Designing a minibinder against an Acinetobacter DUF1871 domain-containing protein

The binder covers a largely helical face of the target, a DUF1871 domain-containing protein from Acinetobacter. This surface consists of a hydrophobic patch bordered by acidic side chains.

Target sequence: MNTEDKSDFFIHQLHEILLKDWDPKNIQKKPEFEDEYDSYIEDLLDIFAEENASQTQIVELLLYIEDTLSLKPNEKRAVSVADKIWQAFEEFIS

Starting binder, 83 residues: EEEEEEEEEEEEEEEEEEEELYRSLLKKFPGYSPKTIRETFSRFRKRMKKLKKTLNTDPESIRALIKLRLIFILEIILLFKNA

This is the structural model for those sequences.
Amino acid sequence: MNTEDKSDFFIHQLHEILLKDWDPKNIQKKPEFEDEYDSYIEDLLDIFAEENASQTQIVELLLYIEDTLSLKPNEKRAVSVADKIWQAFEEFIS
Amino acid sequence: EEEEEEEEEEEEEEEEEEEELYRSLLKKFPGYSPKTIRETFSRFRKRMKKLKKTLNTDPESIRALIKLRLIFILEIILLFKNA
């Protein structure tokens, strides 16, 4: 699989994880809002670009966003979602 | 005449935005070859410019630009991680 195909697949995985597994605004039932979380993909890429990127940074990002949105932070969900995101990242770089 | 001036101003703004992206990537990847980053950037810059010339402001066109930017950043990340 070439580099662009790997990147495209990874972006798709991140989109799906944020929308279906994280979904702190509970919007997955409303297809007109499917792009709602796409801006956060860039924030994830900022983490992955770091030499010392870690799964903990993803957890912290998700909790930070939830707080910024005035939602009650959900650590259990953030940890679970971060694990899925990290797994997808490890597949991307393998 | 006025169209030429707007085109030149738009190109200058595009070059400034692209140079800022390039500098941002150099900061994120300080141990990585600037030449490799510039070569990858030049390739994606040409695709971005082509897409912008055919764009209007509809959501589909904006999403295509965002996605191309993400793919570019991911290609750099992949090169860095495999170095």
């Amino acid at each position: 699989m070439n580099t662009e195909d790997k990147s495209d697949f990874f972006i798709h995985q991140l989109h799906e994880i944020l929308l279906k597994d994280w979904d702190p605004k509970n919007i997955q039932k409303k297809p007109e809002f499917e792009d709602e979380y796409d801006s956060y993909i860039e924030d994830l890429l900022d983490i992955f670009a770091e030499e010392n990127a870690s799964q903990t940074q993803i957890v912290e990002l998700l909790l930070y966003i939830e707080d910024t949105l005035s939602l009650k932070p959900n650590e259990k969900r953030a940890v679970s979602v971060a694990d899925k995101i990290w797994q997808a990242f490890e597949e991307f770089i393998s | 005449e006025e169209e030429e001036e707007e085109e030149e101003e738009e190109e200058e703004e595009e070059e400034e935005e692209e140079e800022e992206l390039y500098r941002s990537l150099l900061k994120k990847f300080p141990g990585y070859s600037p030449k490799t980053i510039r070569e990858t950037f030049s390739r994606f810059r040409k695709r971005m410019k082509k897409l912008k010339k055919t764009l209007n402001t509809d959501p589909e066109s904006i999403r295509a630009l965002i996605k191309l930017r993400l793919i570019f950043i991911l290609e750099i990340i992949l090169l860095f991680k495999n170095a």

The binder's third helix lies across target Ile11, Leu45, Phe48 and Phe92, while binder lysines and arginines reach the surrounding carboxylates. All complexes described here are computer models, and the binding outcomes are predicted from them, not measured.

The first mutant combines T40V, L70Y and L74A. Binder Thr40 has no lasting contact, Leu70 rests on target Ile11, Ile41, Glu42 and Leu45, and Leu74 meets target Ser7, Phe10, Ile11, Leu45 and Phe92. Predicted affinity increases, and all three edits are kept. Tyr70 retains the leucine's partners, Ala74 still touches target Ser7, Ile11 and Phe92, and binder Glu75 gains a hydrogen bond to target Thr3. A small residue one turn from a large ring may seat the helix better, though no edit can be credited alone.

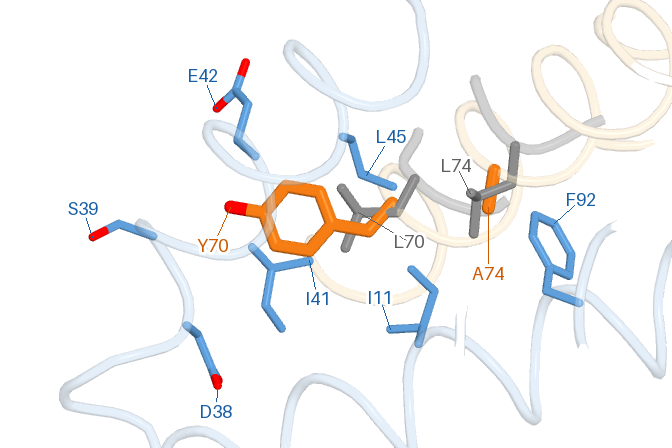
L70Y and L74A, with old side chains gray and new ones orange, near target residues in blue, including Ile11, Leu45 and Phe92. Throughout, dashed lines are the polar contacts of just the one model drawn; the text goes by what most predictions agree on, which may be fewer bonds.

A74Q lengthens the binder alanine facing target Ser7, Ile11 and Phe92. Computed binding goes down sharply from the best design so far. No reliable complex emerges, probably because a longer, polar side chain is hard to bury against this mostly hydrophobic spot.

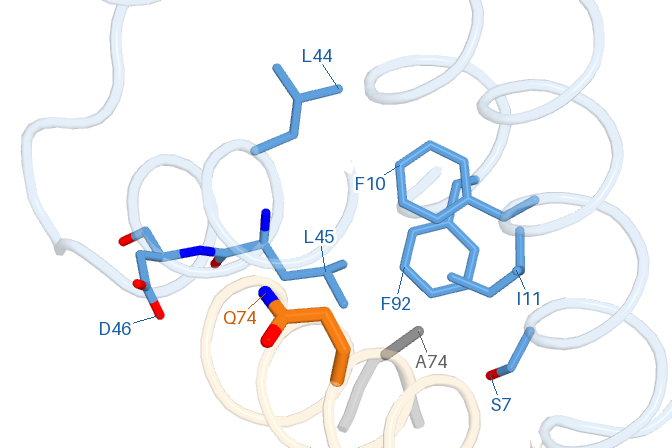
A74Q, overlaid on the earlier pose, near target Ser7, Phe10, Ile11 and Phe92.

Y70D puts a carboxylate where the binder's tyrosine covers target Ile11, Ile41, Glu42 and Leu45. The calculation strongly disfavors it. The binder docks differently, with Asp70 forming a salt bridge to target Lys6 and touching Ser7 and Phe92. The original site likely rejects a charge placed among nonpolar groups and beside a glutamate.

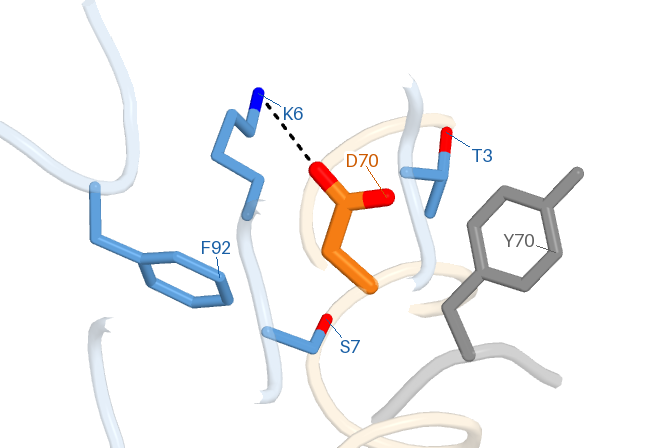
Y70D, with the binders superimposed, near target Thr3, Lys6, Ser7 and Phe92.

In the binder's first helix, K28R replaces a lysine paired with target Asp46. Predicted affinity is essentially unchanged, so lysine stays. Arg28 bridges to both Glu42 and Asp46 of the target, but an extra ion pair may be worth little where water competes for the charges.

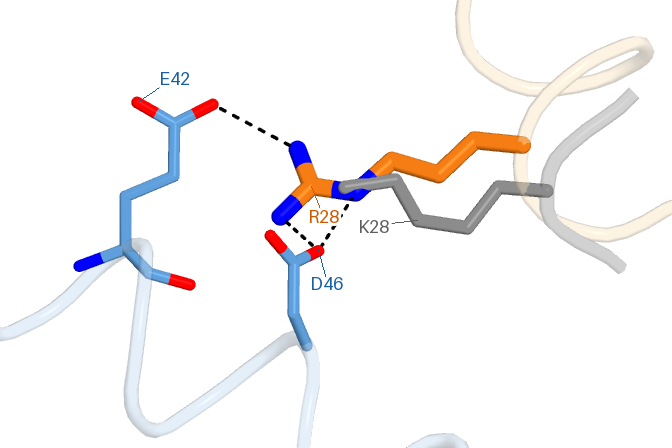
K28R beside target Glu42 and Asp46.

The next mutant carries R69H, Y70P and E75A. Binder Arg69 grazes target Glu42, Tyr70 sits on the hydrophobic patch, and Glu75 engages target Thr3, Glu4 and Ser7. It is predicted to bind far more weakly and has no dependable placement. Proline is the likeliest cause, since it removes the ring and disrupts helical hydrogen bonding, but the other edits may contribute.

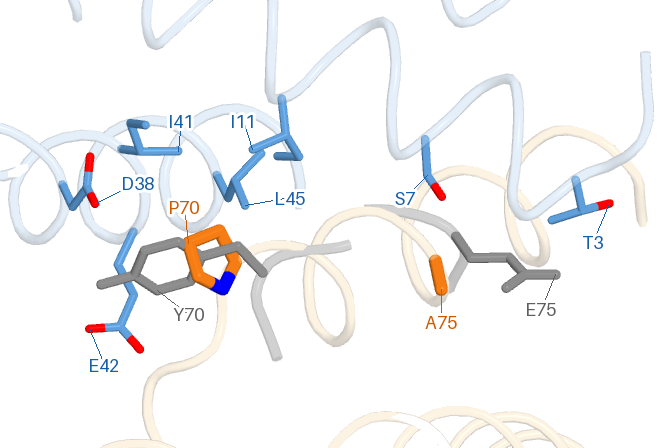
Y70P and E75A near target Thr3, Ser7, Ile11 and Leu45.

Y70D, E75K and F80L together alter the same tyrosine and glutamate, plus binder Phe80, which brushes target Ala49. Predicted affinity decreases steeply, and the binder's position is uncertain. Asp70 was very costly alone and could explain this, so little can be concluded about the other edits.

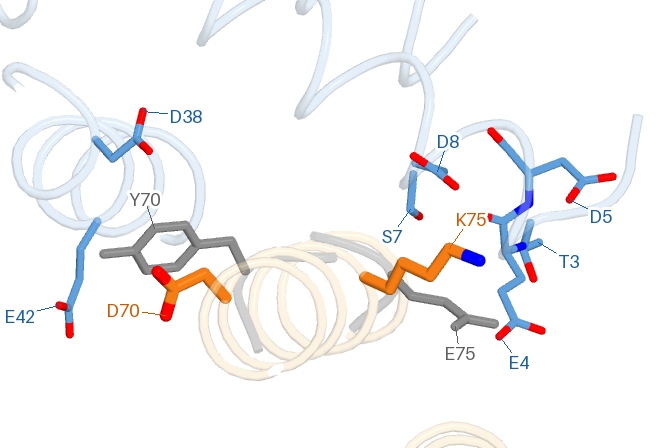
Y70D and E75K, overlaid on the earlier pose, near target Thr3, Glu4, Asp38 and Glu42.

Another mutant combines R63V, I73L and I77L. Binder Arg63 pairs with target Asp35, both isoleucines touch target Leu45, and Ile77 also reaches target Phe48 and Ala49. Computed binding goes far down, with no well-defined complex. Removing the salt bridge may be responsible, or leucine's different branching may fit the patch poorly despite its similar hydrophobicity.

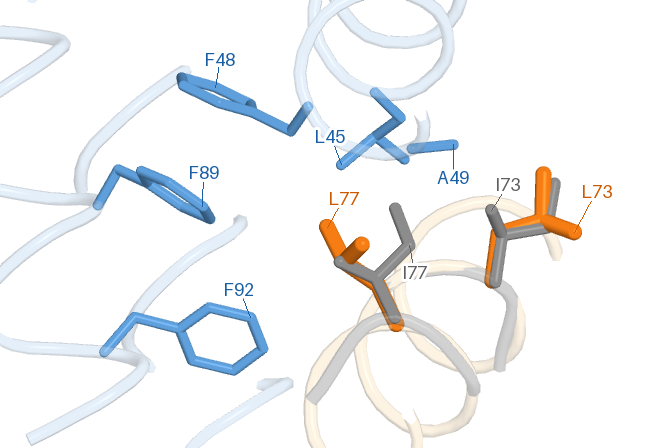
I73L and I77L near target Leu45, Phe48 and Ala49.

K28S removes the binder charge that pairs with target Asp46. The calculation shows no real preference, and the edit is not kept. Ser28 makes no lasting contact, while binder Phe44 now touches target Glu4. Together with the arginine result, this suggests that salt bridges from position 28 add little.

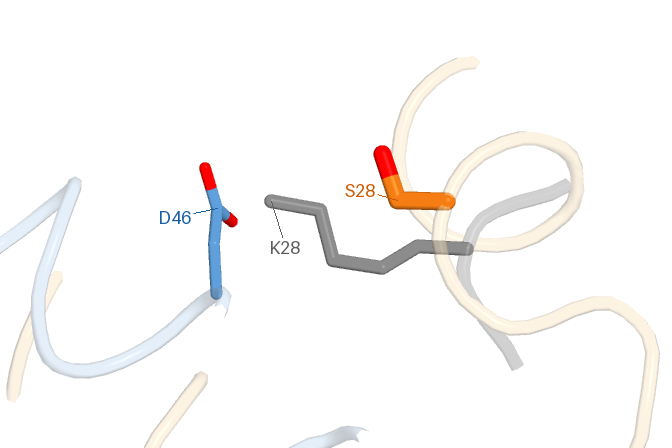
K28S beside target Asp46.

F44M and K67R change binder Phe44, which has no regular target partner in the best design so far, and Lys67, which skims target His12's neighbor along the helix, His15, as well as Asp38. This mutant is predicted to bind more tightly, and both edits carry forward. Arg67 lies against target Ile11, binder Phe72 picks up target Glu4, and Met44 stays off the interface. Arginine may cover the patch's edge better, or methionine may improve the binder's internal packing; their effects are not separated.

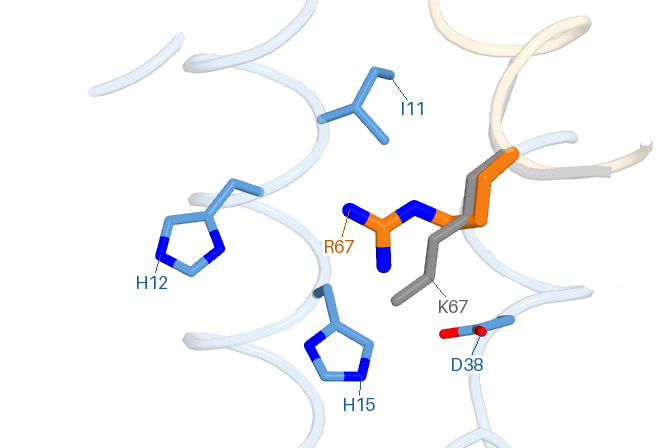
K67R among target Ile11, His12, His15 and Asp38.

E1Q, E9M and E75M replace three binder glutamates. Only Glu75 engages the target, hydrogen bonding to Thr3 while lying near the like-charged Glu4. Predicted affinity decreases. Met75 keeps contact with target Glu4 and a backbone hydrogen bond to Ser7, but loses Thr3. That loss may outweigh any relief of repulsion, although the other edits could also matter.

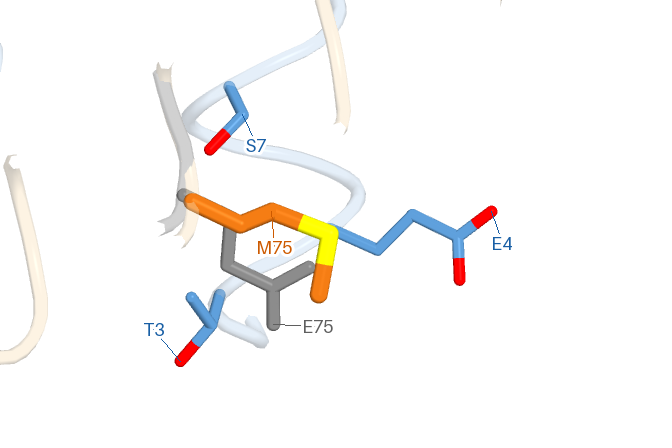
E75M beside target Thr3, Glu4 and Ser7.

F80Q replaces a binder ring that only grazes target Glu51. Computed binding goes up, making this the best design so far. Gln80 has no persistent contact, and binder Lys81 shifts from target Ile93 to Phe89. A polar side chain plausibly suits this edge better than a largely unused aromatic, though the contacts give no clear explanation.

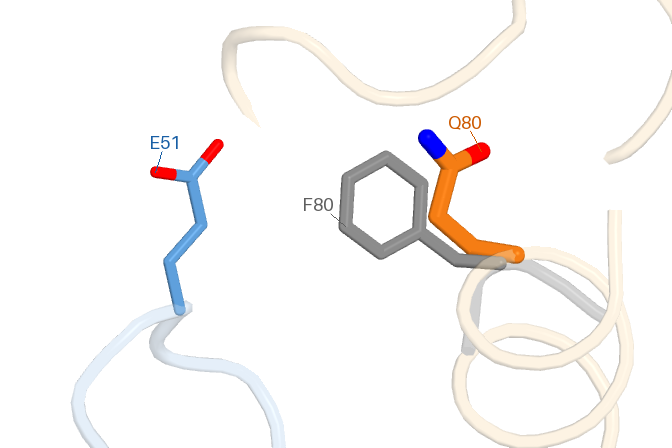
F80Q beside target Glu51.

M44H, E75M and N82H come next. Binder Met44 has no stable target partner, Glu75 hydrogen bonds to target Thr3, and Asn82 lightly touches target Ile93. The combination is heavily disfavored by the calculation. His82 gains a hydrogen bond to the backbone of target Ile93, but Met75 lacks the bond to Thr3, and binder Tyr32 leaves target Ala49. This mutant alone cannot show which edit is responsible.

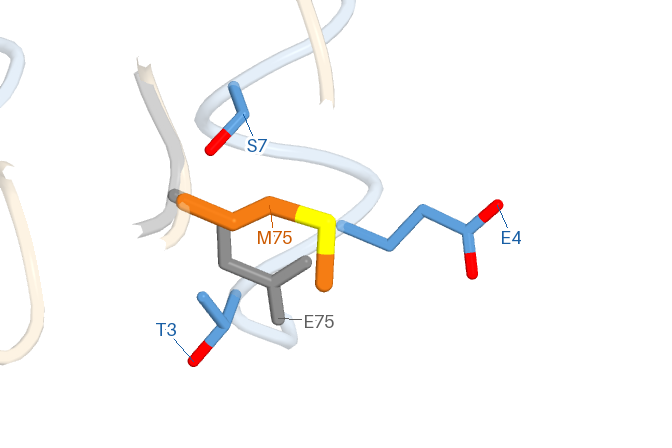
E75M with target Thr3, Glu4 and Ser7.

M44H alone changes just that second-helix methionine, which lies off the interface. Predicted affinity decreases greatly, so this edit could account for the previous result. His44 also lacks a lasting target contact, but binder Tyr32 loses target Ala49 and binder Lys28 loses target Glu42. Since nonpolar phenylalanine and methionine are both accommodated here, the more polar histidine may disturb packing between the binder's helices.

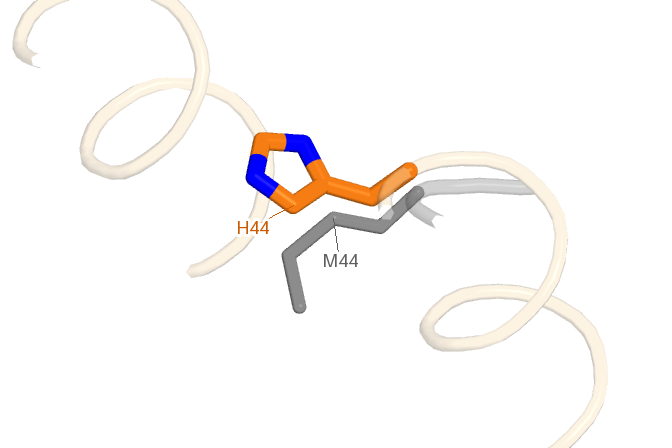
M44H, with no target residue close enough to be drawn.

A74P and K81R alter the binder alanine against target Ile11 and Phe92, and the lysine that hydrogen bonds to the backbone of target Phe48 and Glu50. The mutant is predicted to bind much more weakly and cannot be placed reliably. Proline probably distorts the main contact helix, while arginine's own effect remains unknown.

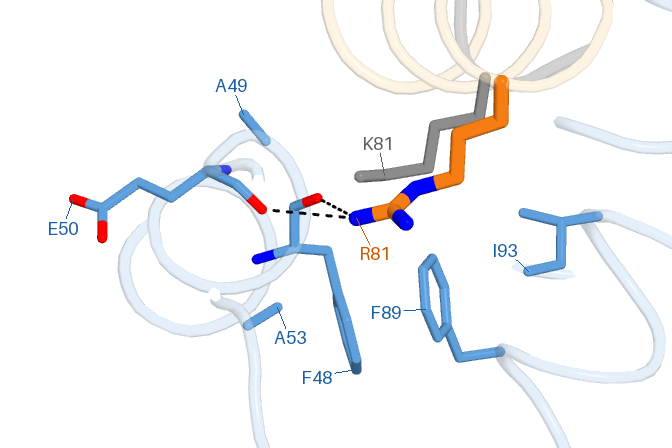
K81R near target Phe48, Glu50, Phe89 and Ile93.

Y32L replaces a binder loop tyrosine that rests on target Ala49 and hydrogen bonds to its backbone. Computed binding holds about level, and tyrosine is retained. Leu32 gives up the contact, but binder Gln80 now bonds to that backbone, perhaps compensating. Binder Lys28 also loses target Glu42, suggesting that these same losses do not by themselves explain the M44H result.

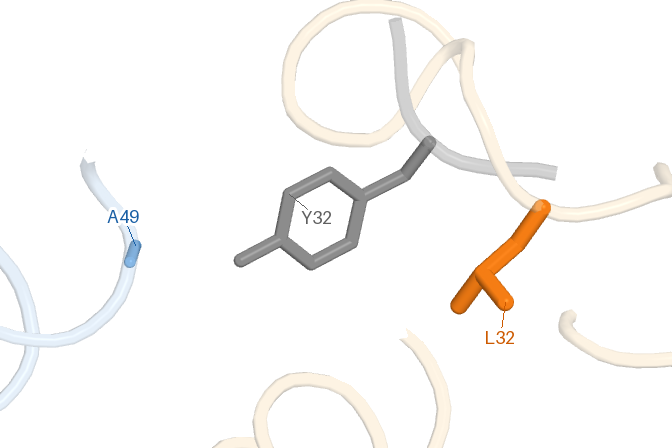
Y32L beside target Ala49.

M44H, S61A and E75M change two binder residues without regular target partners, along with the glutamate bonded to target Thr3. The calculation disfavors this mutant by a wide margin. His44 now touches target Glu4, binder Arg43 loses its salt bridge to that residue, and Met75 lacks the Thr3 hydrogen bond. Ala61 remains off the interface. Given its effect alone, His44 is the likeliest cause.

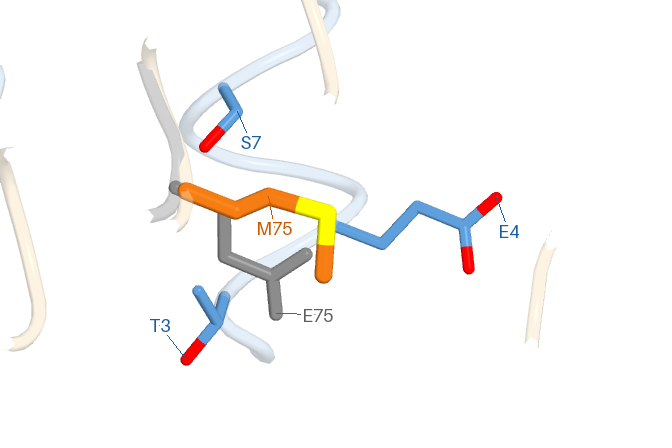
E75M near target Thr3, Glu4 and Ser7.

K28N and L78W replace the binder lysine bridging target Glu42 and Asp46, and the leucine nestled among target Thr3, Lys6, Phe92 and Ile93. Computed binding goes down steeply. Asn28 loses both bridges, while Trp78 hydrogen bonds to the backbone of target Phe92 but gives up Lys6 and Ile93. Because serine was tolerated at position 28, tryptophan's bulk is the more probable problem, though it is not tested alone.

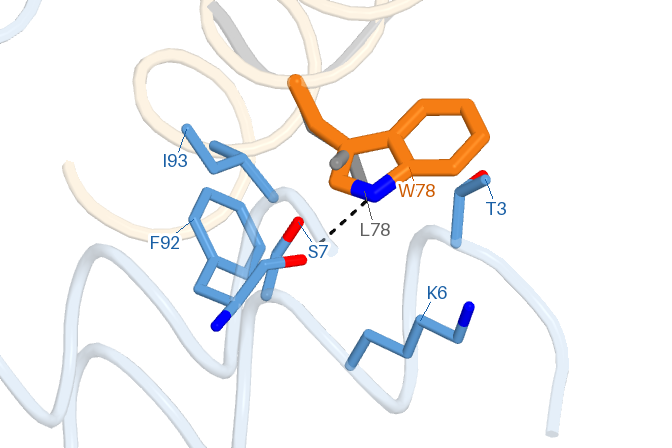
L78W among target Thr3, Lys6, Phe92 and Ile93.

The best design overall carries T40V, F44M, K67R, L70Y, L74A and F80Q. It is predicted to bind far more tightly than the starting binder, with a confidently modeled interface.

Final sequence: EEEEEEEEEEEEEEEEEEEELYRSLLKKFPGYSPKTIREVFSRMRKRMKKLKKTLNTDPESIRALIRLRYIFIAEIILLQKNA

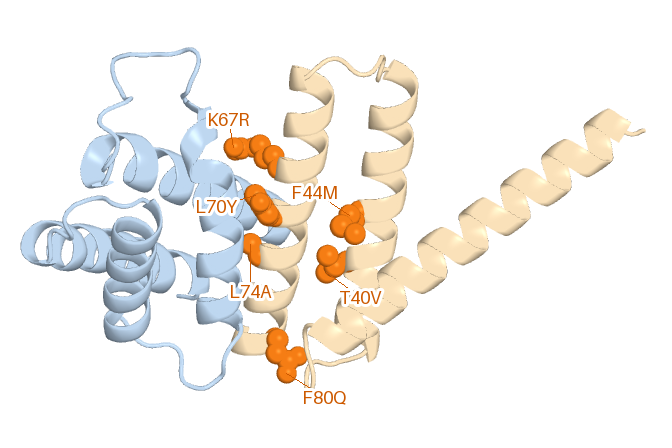
The final complex, with the target pale blue, the binder pale orange and side chains that differ from the start as orange spheres.

Against this target, the predictions favor an unbroken helix with a closely fitting hydrophobic face. On the binder, that means a large side chain such as tyrosine at 70, a small one such as alanine at 74, isoleucines at 73 and 77, and leucine at 78. Around them, the favored design sets Arg63, Arg67 and Arg69 against target carboxylates and uses Glu75 and Lys81 for hydrogen bonds, though these residues were only edited in combination. Binder position 80 does better with glutamine than phenylalanine, and position 44 much better with methionine than histidine, while 28 and 32 tolerate the single substitutions tried.

The clearest things to avoid in the binder are aspartate at 70, glutamine at 74 and histidine at 44. On the less direct evidence of combined edits, the predictions also discourage proline in the contact helix, methionine at 75, tryptophan at 78, and removing Arg63 while swapping isoleucines 73 and 77 for leucines.